# Fitting a minibinder to a hydrophobic helix on a nucleotidyltransferase family protein

How does a small protein cover an oily surface without stranding the polar groups around it? Our target, a nucleotidyltransferase family protein, offers a helix whose exposed leucine, phenylalanine, valine and tryptophan side chains sit beside a glutamate and a loop bearing serines. Burying hydrocarbon is generally favorable, but a polar group that loses its water needs a new partner.

Target sequence: MKLAEQYGATNVRVFGSVARGEAREDSDVDFLVEFRAGSSLFEVVGLWVRLKELLGREVDLSTERTLKEFIRPRALREARPL

The starting design is a 65-residue minibinder with four helices: SYLMKKMARVMMDNPREFDRYFFAWRGAIEAGKSEAEINRAKAKLDEFFYRHMGDDFVDLLREFQ

Modelled complex:
């Protein structure tokens, strides 16, 4: 995904209701991404804003490290590439 | 967080200025510029957010870690 590369992000996946095919038209989109080592607040928030603009929907942006421990195994299992 | 949403709002309200400073900083990193040059570019990005958010920006930087 070329947009993500501009912000130093790779391995862009979706999880949650979108990945399960259960999303409604107004559902938030849960993204799972990897950022390069040394990535900053600016790259994370920048990508978040651009994804919201691109999709016209609310977006949650997570990494494996920031996923809450109790949802991490399920999120990783259901995550799929864009 | 509330503070990250404020940062996002500043970016959305000032897209050309944010893009100028952000991509100058990213470009310096990708070009392998010196640490001093990269830090000068980052300082302009920091100054942009501080101008719009004041101390909320400082608090956000501490929170982000």
């Amino acid at each position: 995904m070329k947009l993500a590369e501009q912000y130093g992000a790779t391995n862009v996946r979706v999880f949650g209701s979108v990945a399960r095919g259960e999303a409604r038209e107004d559902s938030d989109v849960d993204f799972l991404v990897e950022f390069r080592a040394g990535s900053s607040l600016f790259e994370v928030v920048g990508l978040w804003v651009r994804l919201k603009e691109l999709l016209g929907r609310e977006v949650d942006l997570s990494t494996e490290r920031t996923l809450k421990e109790f949802i991490r195994p399920r999120a990783l299992r259901e995550a799929r590439p864009l | 967080s509330y503070l990250m949403k404020k940062m996002a709002r500043v970016m959305m309200d000032n897209p050309r200025e944010f893009d100028r400073y952000f991509f100058a900083w990213r470009g310096a990193i990708e070009a392998g510029k010196s640490e001093a040059e990269i830090n000068r570019a980052k300082a302009k990005l920091d100054e942009f957010f501080y101008r719009h958010m004041g101390d909320d920006f400082v608090d956000l930087l501490r929170e982000f870690q």

All structures and binding effects described here are predicted by computation, and none should be taken as an experimental result. Each design is built from, and compared with, the best so far, which we call the working design. Residues belong to the binder unless identified as the target's.

## The binder's aromatic side chains

With M4G, F22L, F49W and F64R, the predicted association with the target seems to deteriorate. The starting design has no reliable placement on the target, and neither does this variant, so contacts cannot explain the result. With a change in every helix, no single one can be blamed.

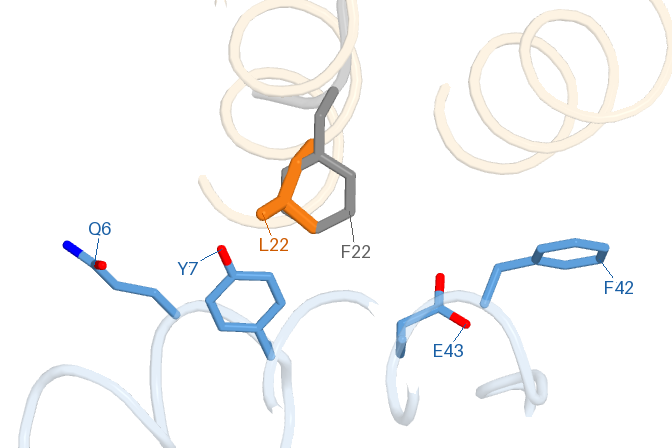
F22L near target Q6, Y7, F42 and E43, with the old side chain gray, the new one orange and target residues blue. In every panel, a dashed line is a polar contact in that particular model; the text goes by what most predictions agree on, which may be fewer bonds.

F22S alone, compared with the working design, produces looser predicted binding. The binding geometry is again uncertain, but the change is isolated. Serine strips a large nonpolar ring from helix 2, which suggests that this position needs hydrophobic bulk.

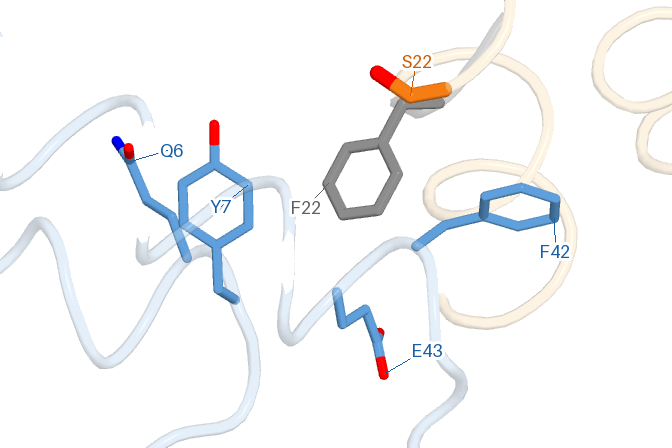
F22S beside target Q6, Y7, F42 and E43.

The sequence containing M4R, F22Y, R26K and F64L is predicted to bind more loosely. Tyrosine keeps a ring at position 22, and lysine keeps a positive charge further along helix 2. Without a dependable complex, we cannot separate these conservative changes from those in helices 1 and 4.

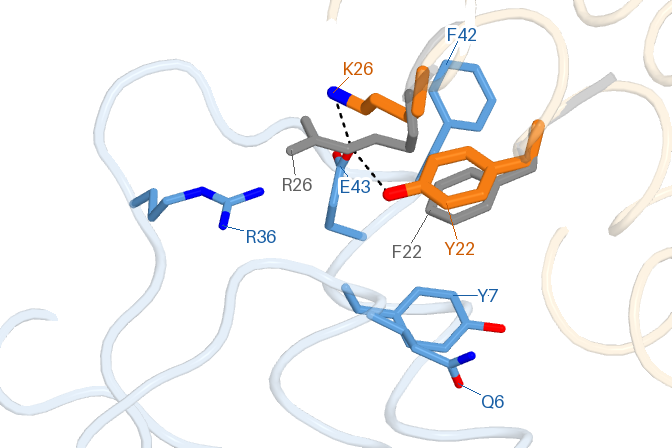
F22Y and R26K with target Y7, R36, F42 and E43.

## Helix 1 and its surroundings

With M7Y, A8I, M11R and F23L, the modelled association appears to weaken. Helix 1 gains bulk and a charge, while helix 2 loses a ring. Any of these could matter, and there are no trustworthy contacts to decide among them.

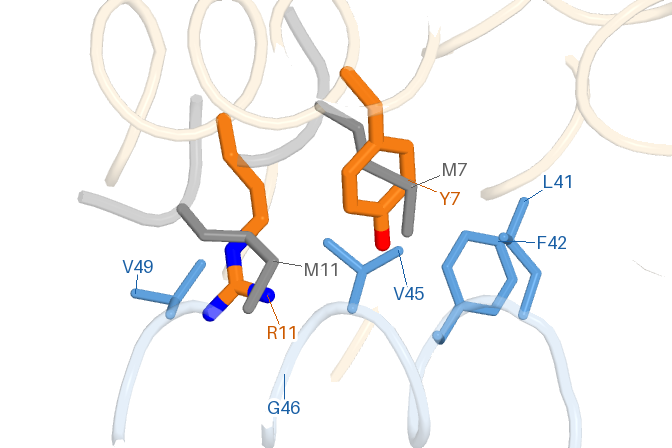
M7Y and M11R with target L41, F42, V45, G46 and V49.

Combining M12Q, F22L, F49W and F64W produces looser computed binding than the working design, again without a settled placement. Every design that replaces F22 fares worse, which is consistent with a preference for phenylalanine, although only F22S tests the position alone.

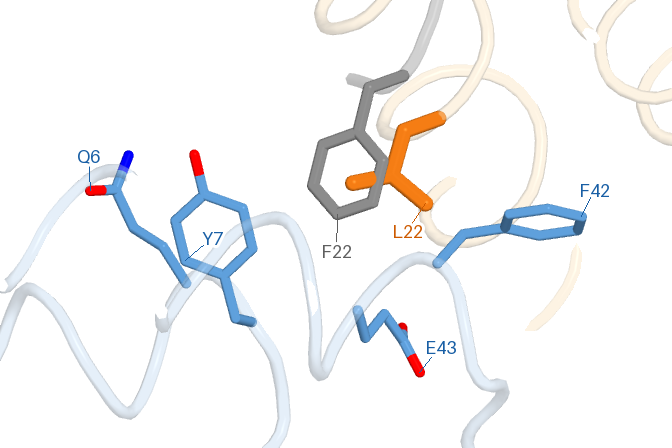
F22L next to target Q6, Y7, F42 and E43.

The sequence containing M7F is expected to bind with about the same tightness. Helix 1 exchanges a flexible hydrophobic chain for a rigid one, and the interface remains unresolved. The starting sequence is still the working design.

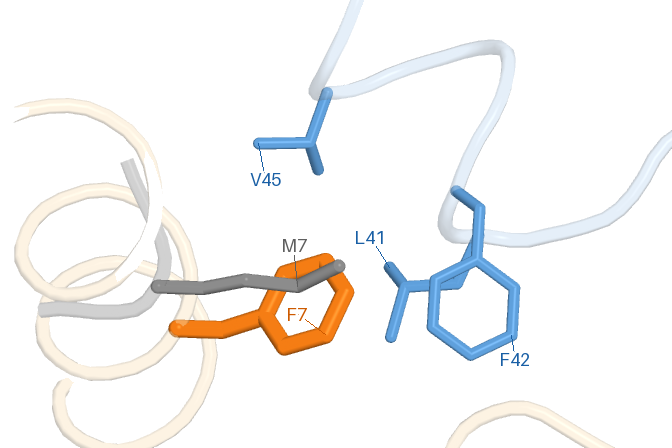
M7F with target L41, F42 and V45.

With M11V, the predicted association seems to improve. The binder now takes a well-defined position, in which V11 on helix 1 rests against target V49. A compact nonpolar side chain plausibly suits that valine, but we have no reliable earlier contacts to show what it does better than methionine. M11V is carried forward.

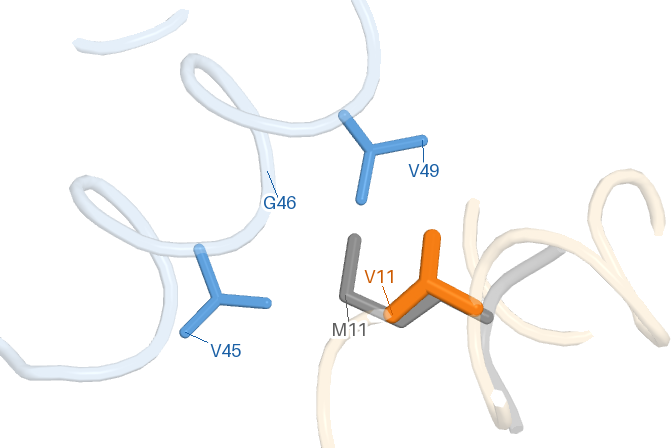
M11V with target V45, G46 and V49.

Together, M7F, A8H, D19Q and L61V produce far looser predicted binding than the new working design. Beforehand, M7 lies against target L41, F42 and V45, and A8 against target W48, while D19 and L61 only graze target Y7 and L41, respectively. Afterwards, the binder cannot be placed reliably. Histidine may crowd the tryptophan where alanine fits, but that change is not tested alone.

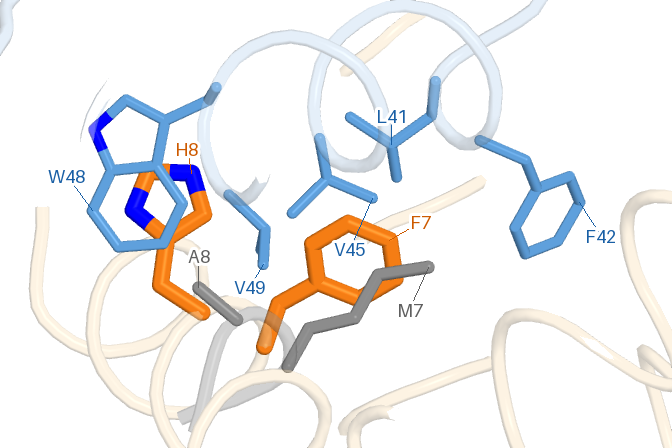
M7F and A8H with target L41, F42, V45, W48 and V49.

The sequence containing only D19Q is predicted to bind about as tightly as the working design. This helix 2 position gives up its marginal contact with target Y7, while M4 gains contact with target V44, and K42 with target F42. The charge seems dispensable, so D19Q by itself is unlikely to explain the previous loss. It is not kept.

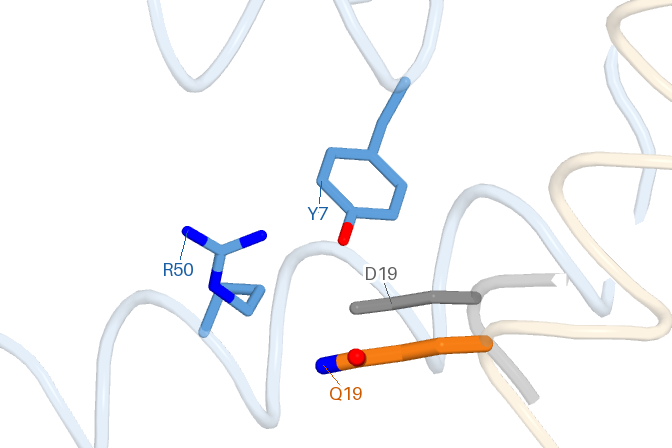
D19Q with target Y7 and R50.

## The polar rim and the hydrophobic flanks

With W25R, R26W, E30W and L45H, the modelled association seems to deteriorate sharply. In the working design, W25 leans on target F42 and E43, and L45 on target F42. R26 forms a salt bridge with target E43, despite the like charge of target R36 nearby, and E30 makes no steady contact. The variant has no dependable placement, perhaps because it removes an ion pair and disturbs nonpolar packing at once.

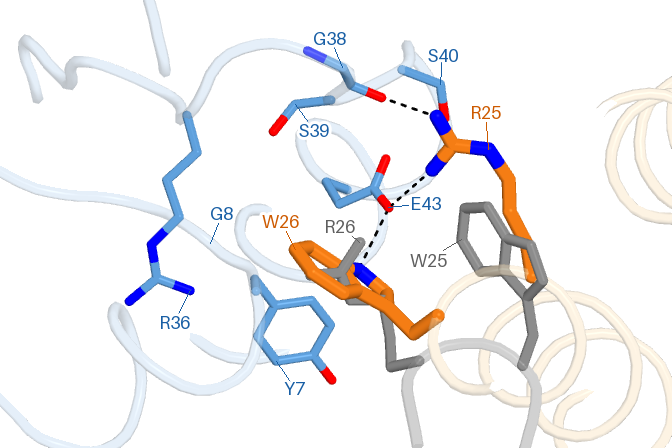
W25R and R26W with target Y7, R36, S40 and E43.

L60W, compared with the working design, produces looser predicted binding. L60 on helix 4 nestles against target L41, and with tryptophan there the complex becomes uncertain. The large, rigid ring probably fits poorly in a space suited to leucine. More hydrophobic surface helps only when its shape matches.

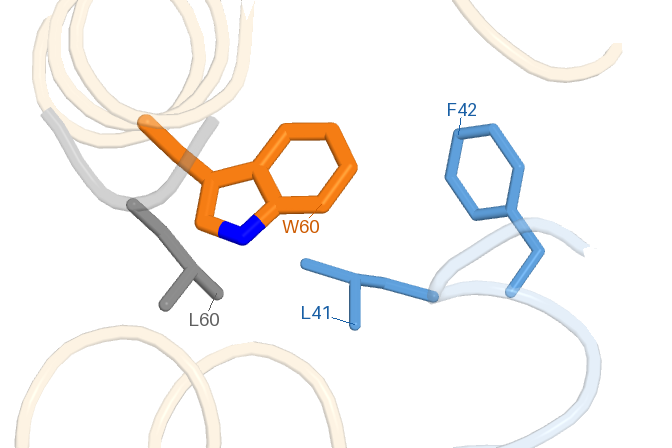
L60W with target L41 and F42.

The sequence containing K5R binds with essentially unchanged tightness in the prediction. Both residues reach from helix 1 to lie against target W48. Each offers a hydrocarbon stalk and a positive tip, features that suit an aromatic ring, which may explain their equivalence. K5 stays.

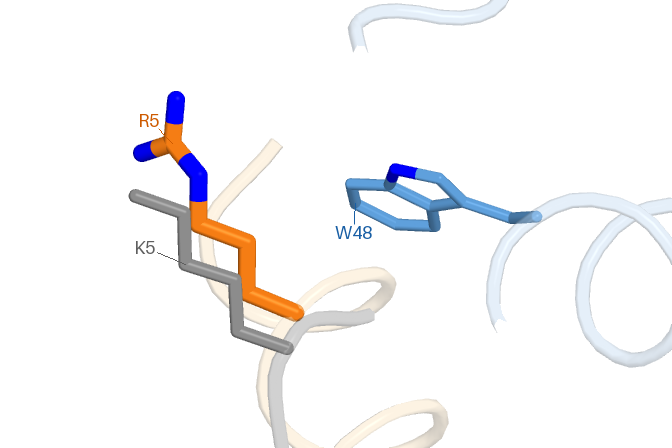
K5R with target W48.

With W25Y, the predicted association seems to improve greatly. Tryptophan on helix 2 simply presses against target F42 and E43. Tyrosine gives up the phenylalanine contact, stays against the glutamate, and hydrogen bonds to target S40 and E43. Elsewhere, R26 gains packing with target E43 and K42 with target F42, while M4 leaves target V45 and K5 leaves target W48.

The likely lesson is that tyrosine suits a boundary between oily and polar surface: its ring provides cover, while its hydroxyl can replace the water that polar groups lose. W25Y joins M11V in the working design.

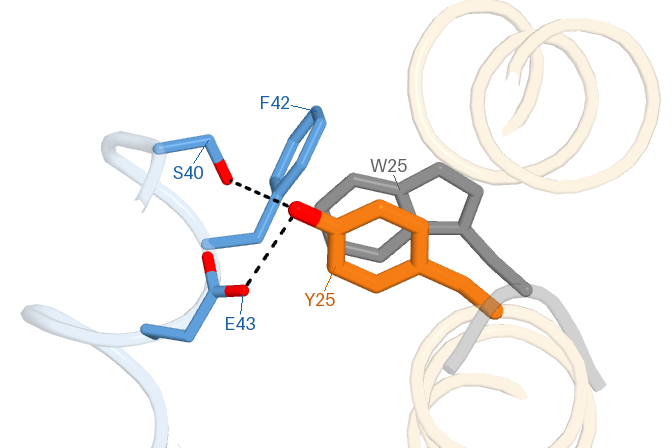
W25Y with target S40, F42 and E43.

## The nonpolar face of the target helix

M7A, V11M, A28L and F48M together produce tighter predicted binding than the working design. Where M7 meets target L41, F42 and V45, alanine only brushes the valine. Position 11, back to methionine, trades target V45 for target G46 and keeps target V49. Nearby, M4 shifts from target L41 and W48 to target V44 and V45, and K5 regains target W48. Positions 28 and 48 make no steady target contact before or after.

A smaller residue at 7 may let helix 1 settle differently and accommodate the longer one at 11, which could explain why undoing M11V is tolerated. No change can be credited individually, and all four are carried forward.

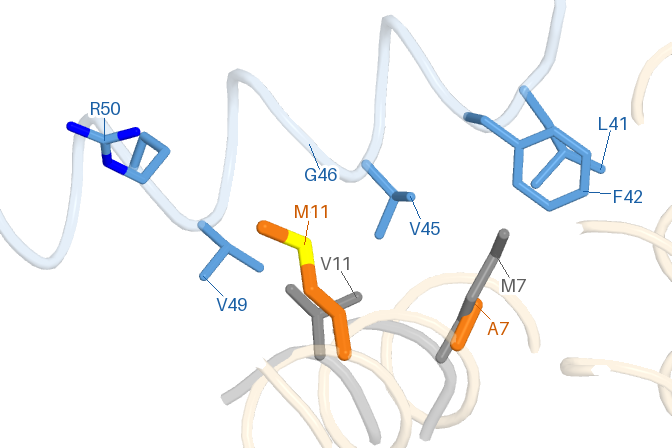
V11M and M7A with target L41, F42, V45, G46 and V49.

The sequence containing L45Q is predicted to bind far more loosely. Like leucine, glutamine on helix 3 touches target F42, and it even adds a hydrogen bond to target S40. However, packing is lost between F23 and target Y7, R26 and target E43, and K42 and target F42, while helix 1 gains contacts with target V45 and W48. Burying an amide beside the phenylalanine probably costs more than the hydrogen bond repays.

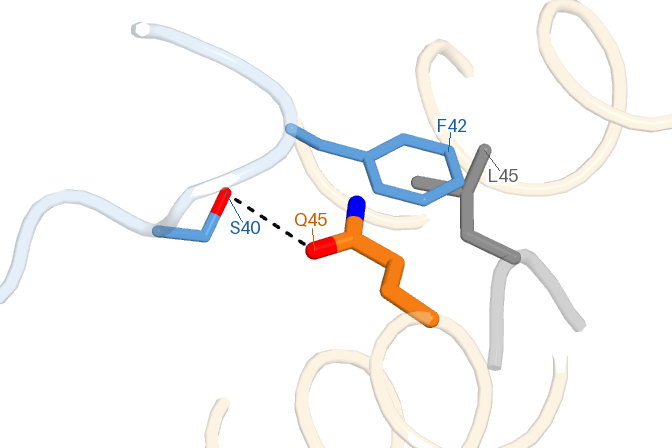
L45Q with target S40 and F42.

## Helix 2 and the edges of the site

With R26H, the computed association appears to weaken greatly. Arginine lies along target E43 and forms a salt bridge with it, whereas the histidine variant has no reliable placement. Histidine is shorter and mostly uncharged at neutral pH, so it probably supplies neither the reach nor the charge that suits this glutamate.

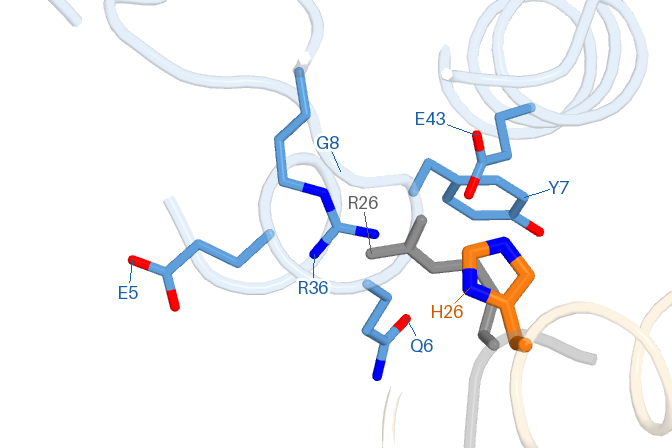
R26H with target Y7, R36 and E43.

M11D, F23W, Y25F and L45V, set against the working design, produce far looser predicted binding. The original residues cover much of the site: M11 meets target G46 and V49, F23 target Y7, Y25 target S40 and E43, and L45 target F42. The new contacts cannot be established. Losing the tyrosine hydroxyl and putting a carboxylate against nonpolar surface are both plausible costs, though neither is isolated.

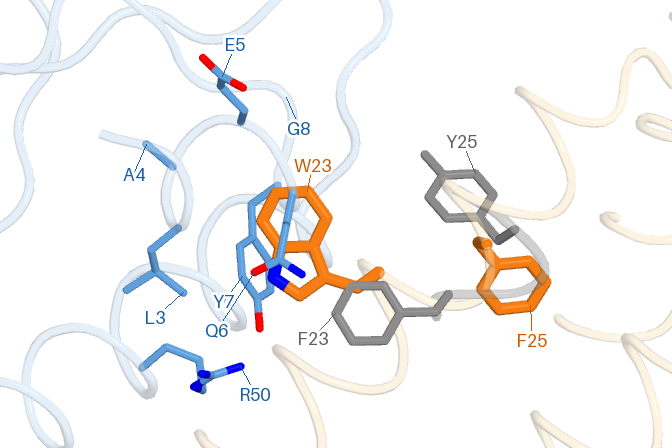
Y25F and F23W, laid onto the earlier design's pose, near target Q6, Y7, G8 and R50.

The sequence containing M11V, Y21L, K44P and F64H is expected to bind about as tightly as the working design. V11 keeps target V49 and exchanges target G46 for target V45. On helix 4, H64 retains target S40 and L41 but loses target V44. Positions 21 and 44 have no steady target contact in either design, although proline generally puts a helix at risk. These changes are not kept.

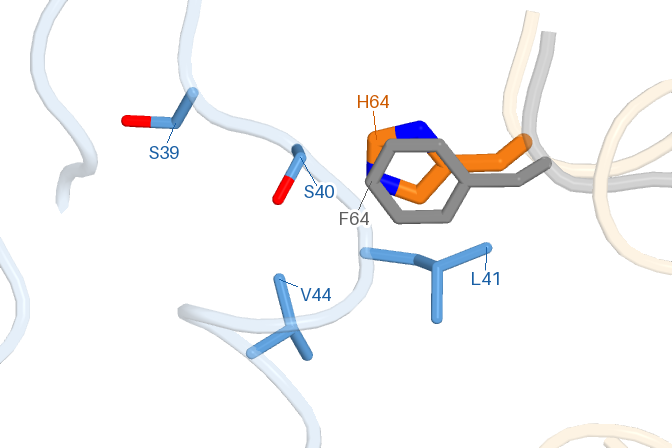
F64H with target S39, S40, L41 and V44.

With F23A, the predicted association seems to deteriorate severely. The phenylalanine ring rests on target Y7, and alanine makes no lasting contact. Helix 1 also rearranges: M11 leaves target G46 and V49 for target F42, M4 moves from target V44 to target W48, and A7 settles on target V45. The aromatic pair may therefore help hold the whole binder in register.

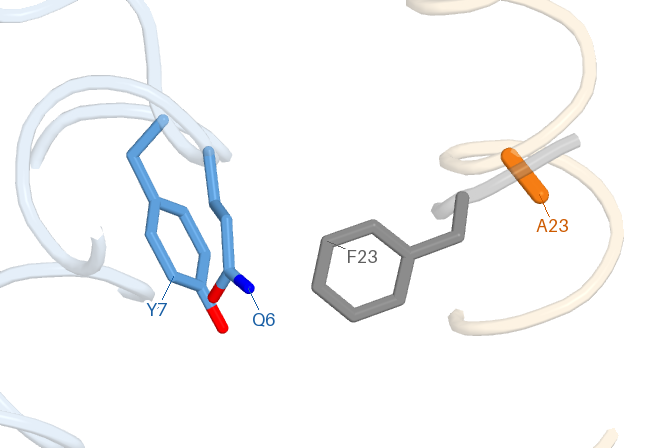
F23A with target Q6 and Y7.

## The interface as a whole

The best design overall carries M7A, W25Y, A28L and F48M, with position 11 back at its original methionine. Its predicted binding is far better than that of the start, and its modelled interface is well defined.

Final sequence: SYLMKKAARVMMDNPREFDRYFFAYRGLIEAGKSEAEINRAKAKLDEMFYRHMGDDFVDLLREFQ

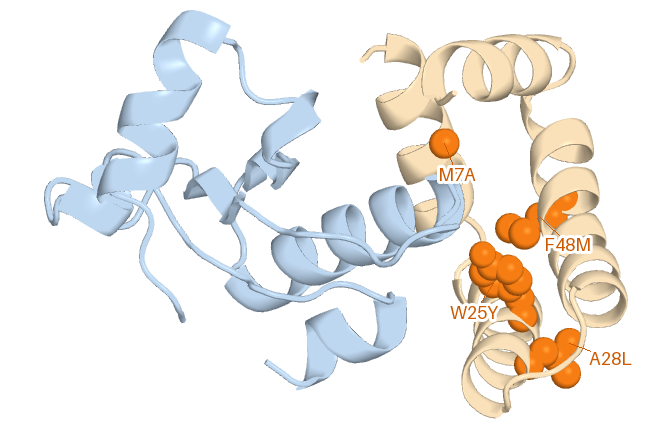
The final complex, with the target pale blue, the binder pale orange and side chains that differ from the start as orange spheres.

At the polar rim, the predictions favor tyrosine at 25, hydrogen bonding to target S40 and E43, and arginine at 26, pairing with the same glutamate. Beside them, they favor phenylalanines at 22 and 23. Both meet target Y7, and F22 also reaches target F42 and E43. Single changes support each of these choices.

Over the oily surface, the predictions favor well-fitted nonpolar side chains, notably leucine at 45 against target F42 and at 60 against target L41. K42, D46, F49 and F57 complete the enclosure of that phenylalanine, while F57, L61 and F64 help cover the target leucine, though none is tested alone.

Further along the target helix, M4, A8, M11, M12 and F18 supply nonpolar cover, and some positions allow latitude. Position 5 accepts lysine or arginine against target W48, and position 11 accepts methionine or valine, depending on the rest of the sequence.

The predictions argue against cutting away the rings at 22 and 23, replacing the long cation at 26 with histidine, making 45 polar or putting tryptophan at 60. They favor a binder that covers the hydrocarbon snugly and places its hydrogen bonds and charge at the rim without sacrificing that packing.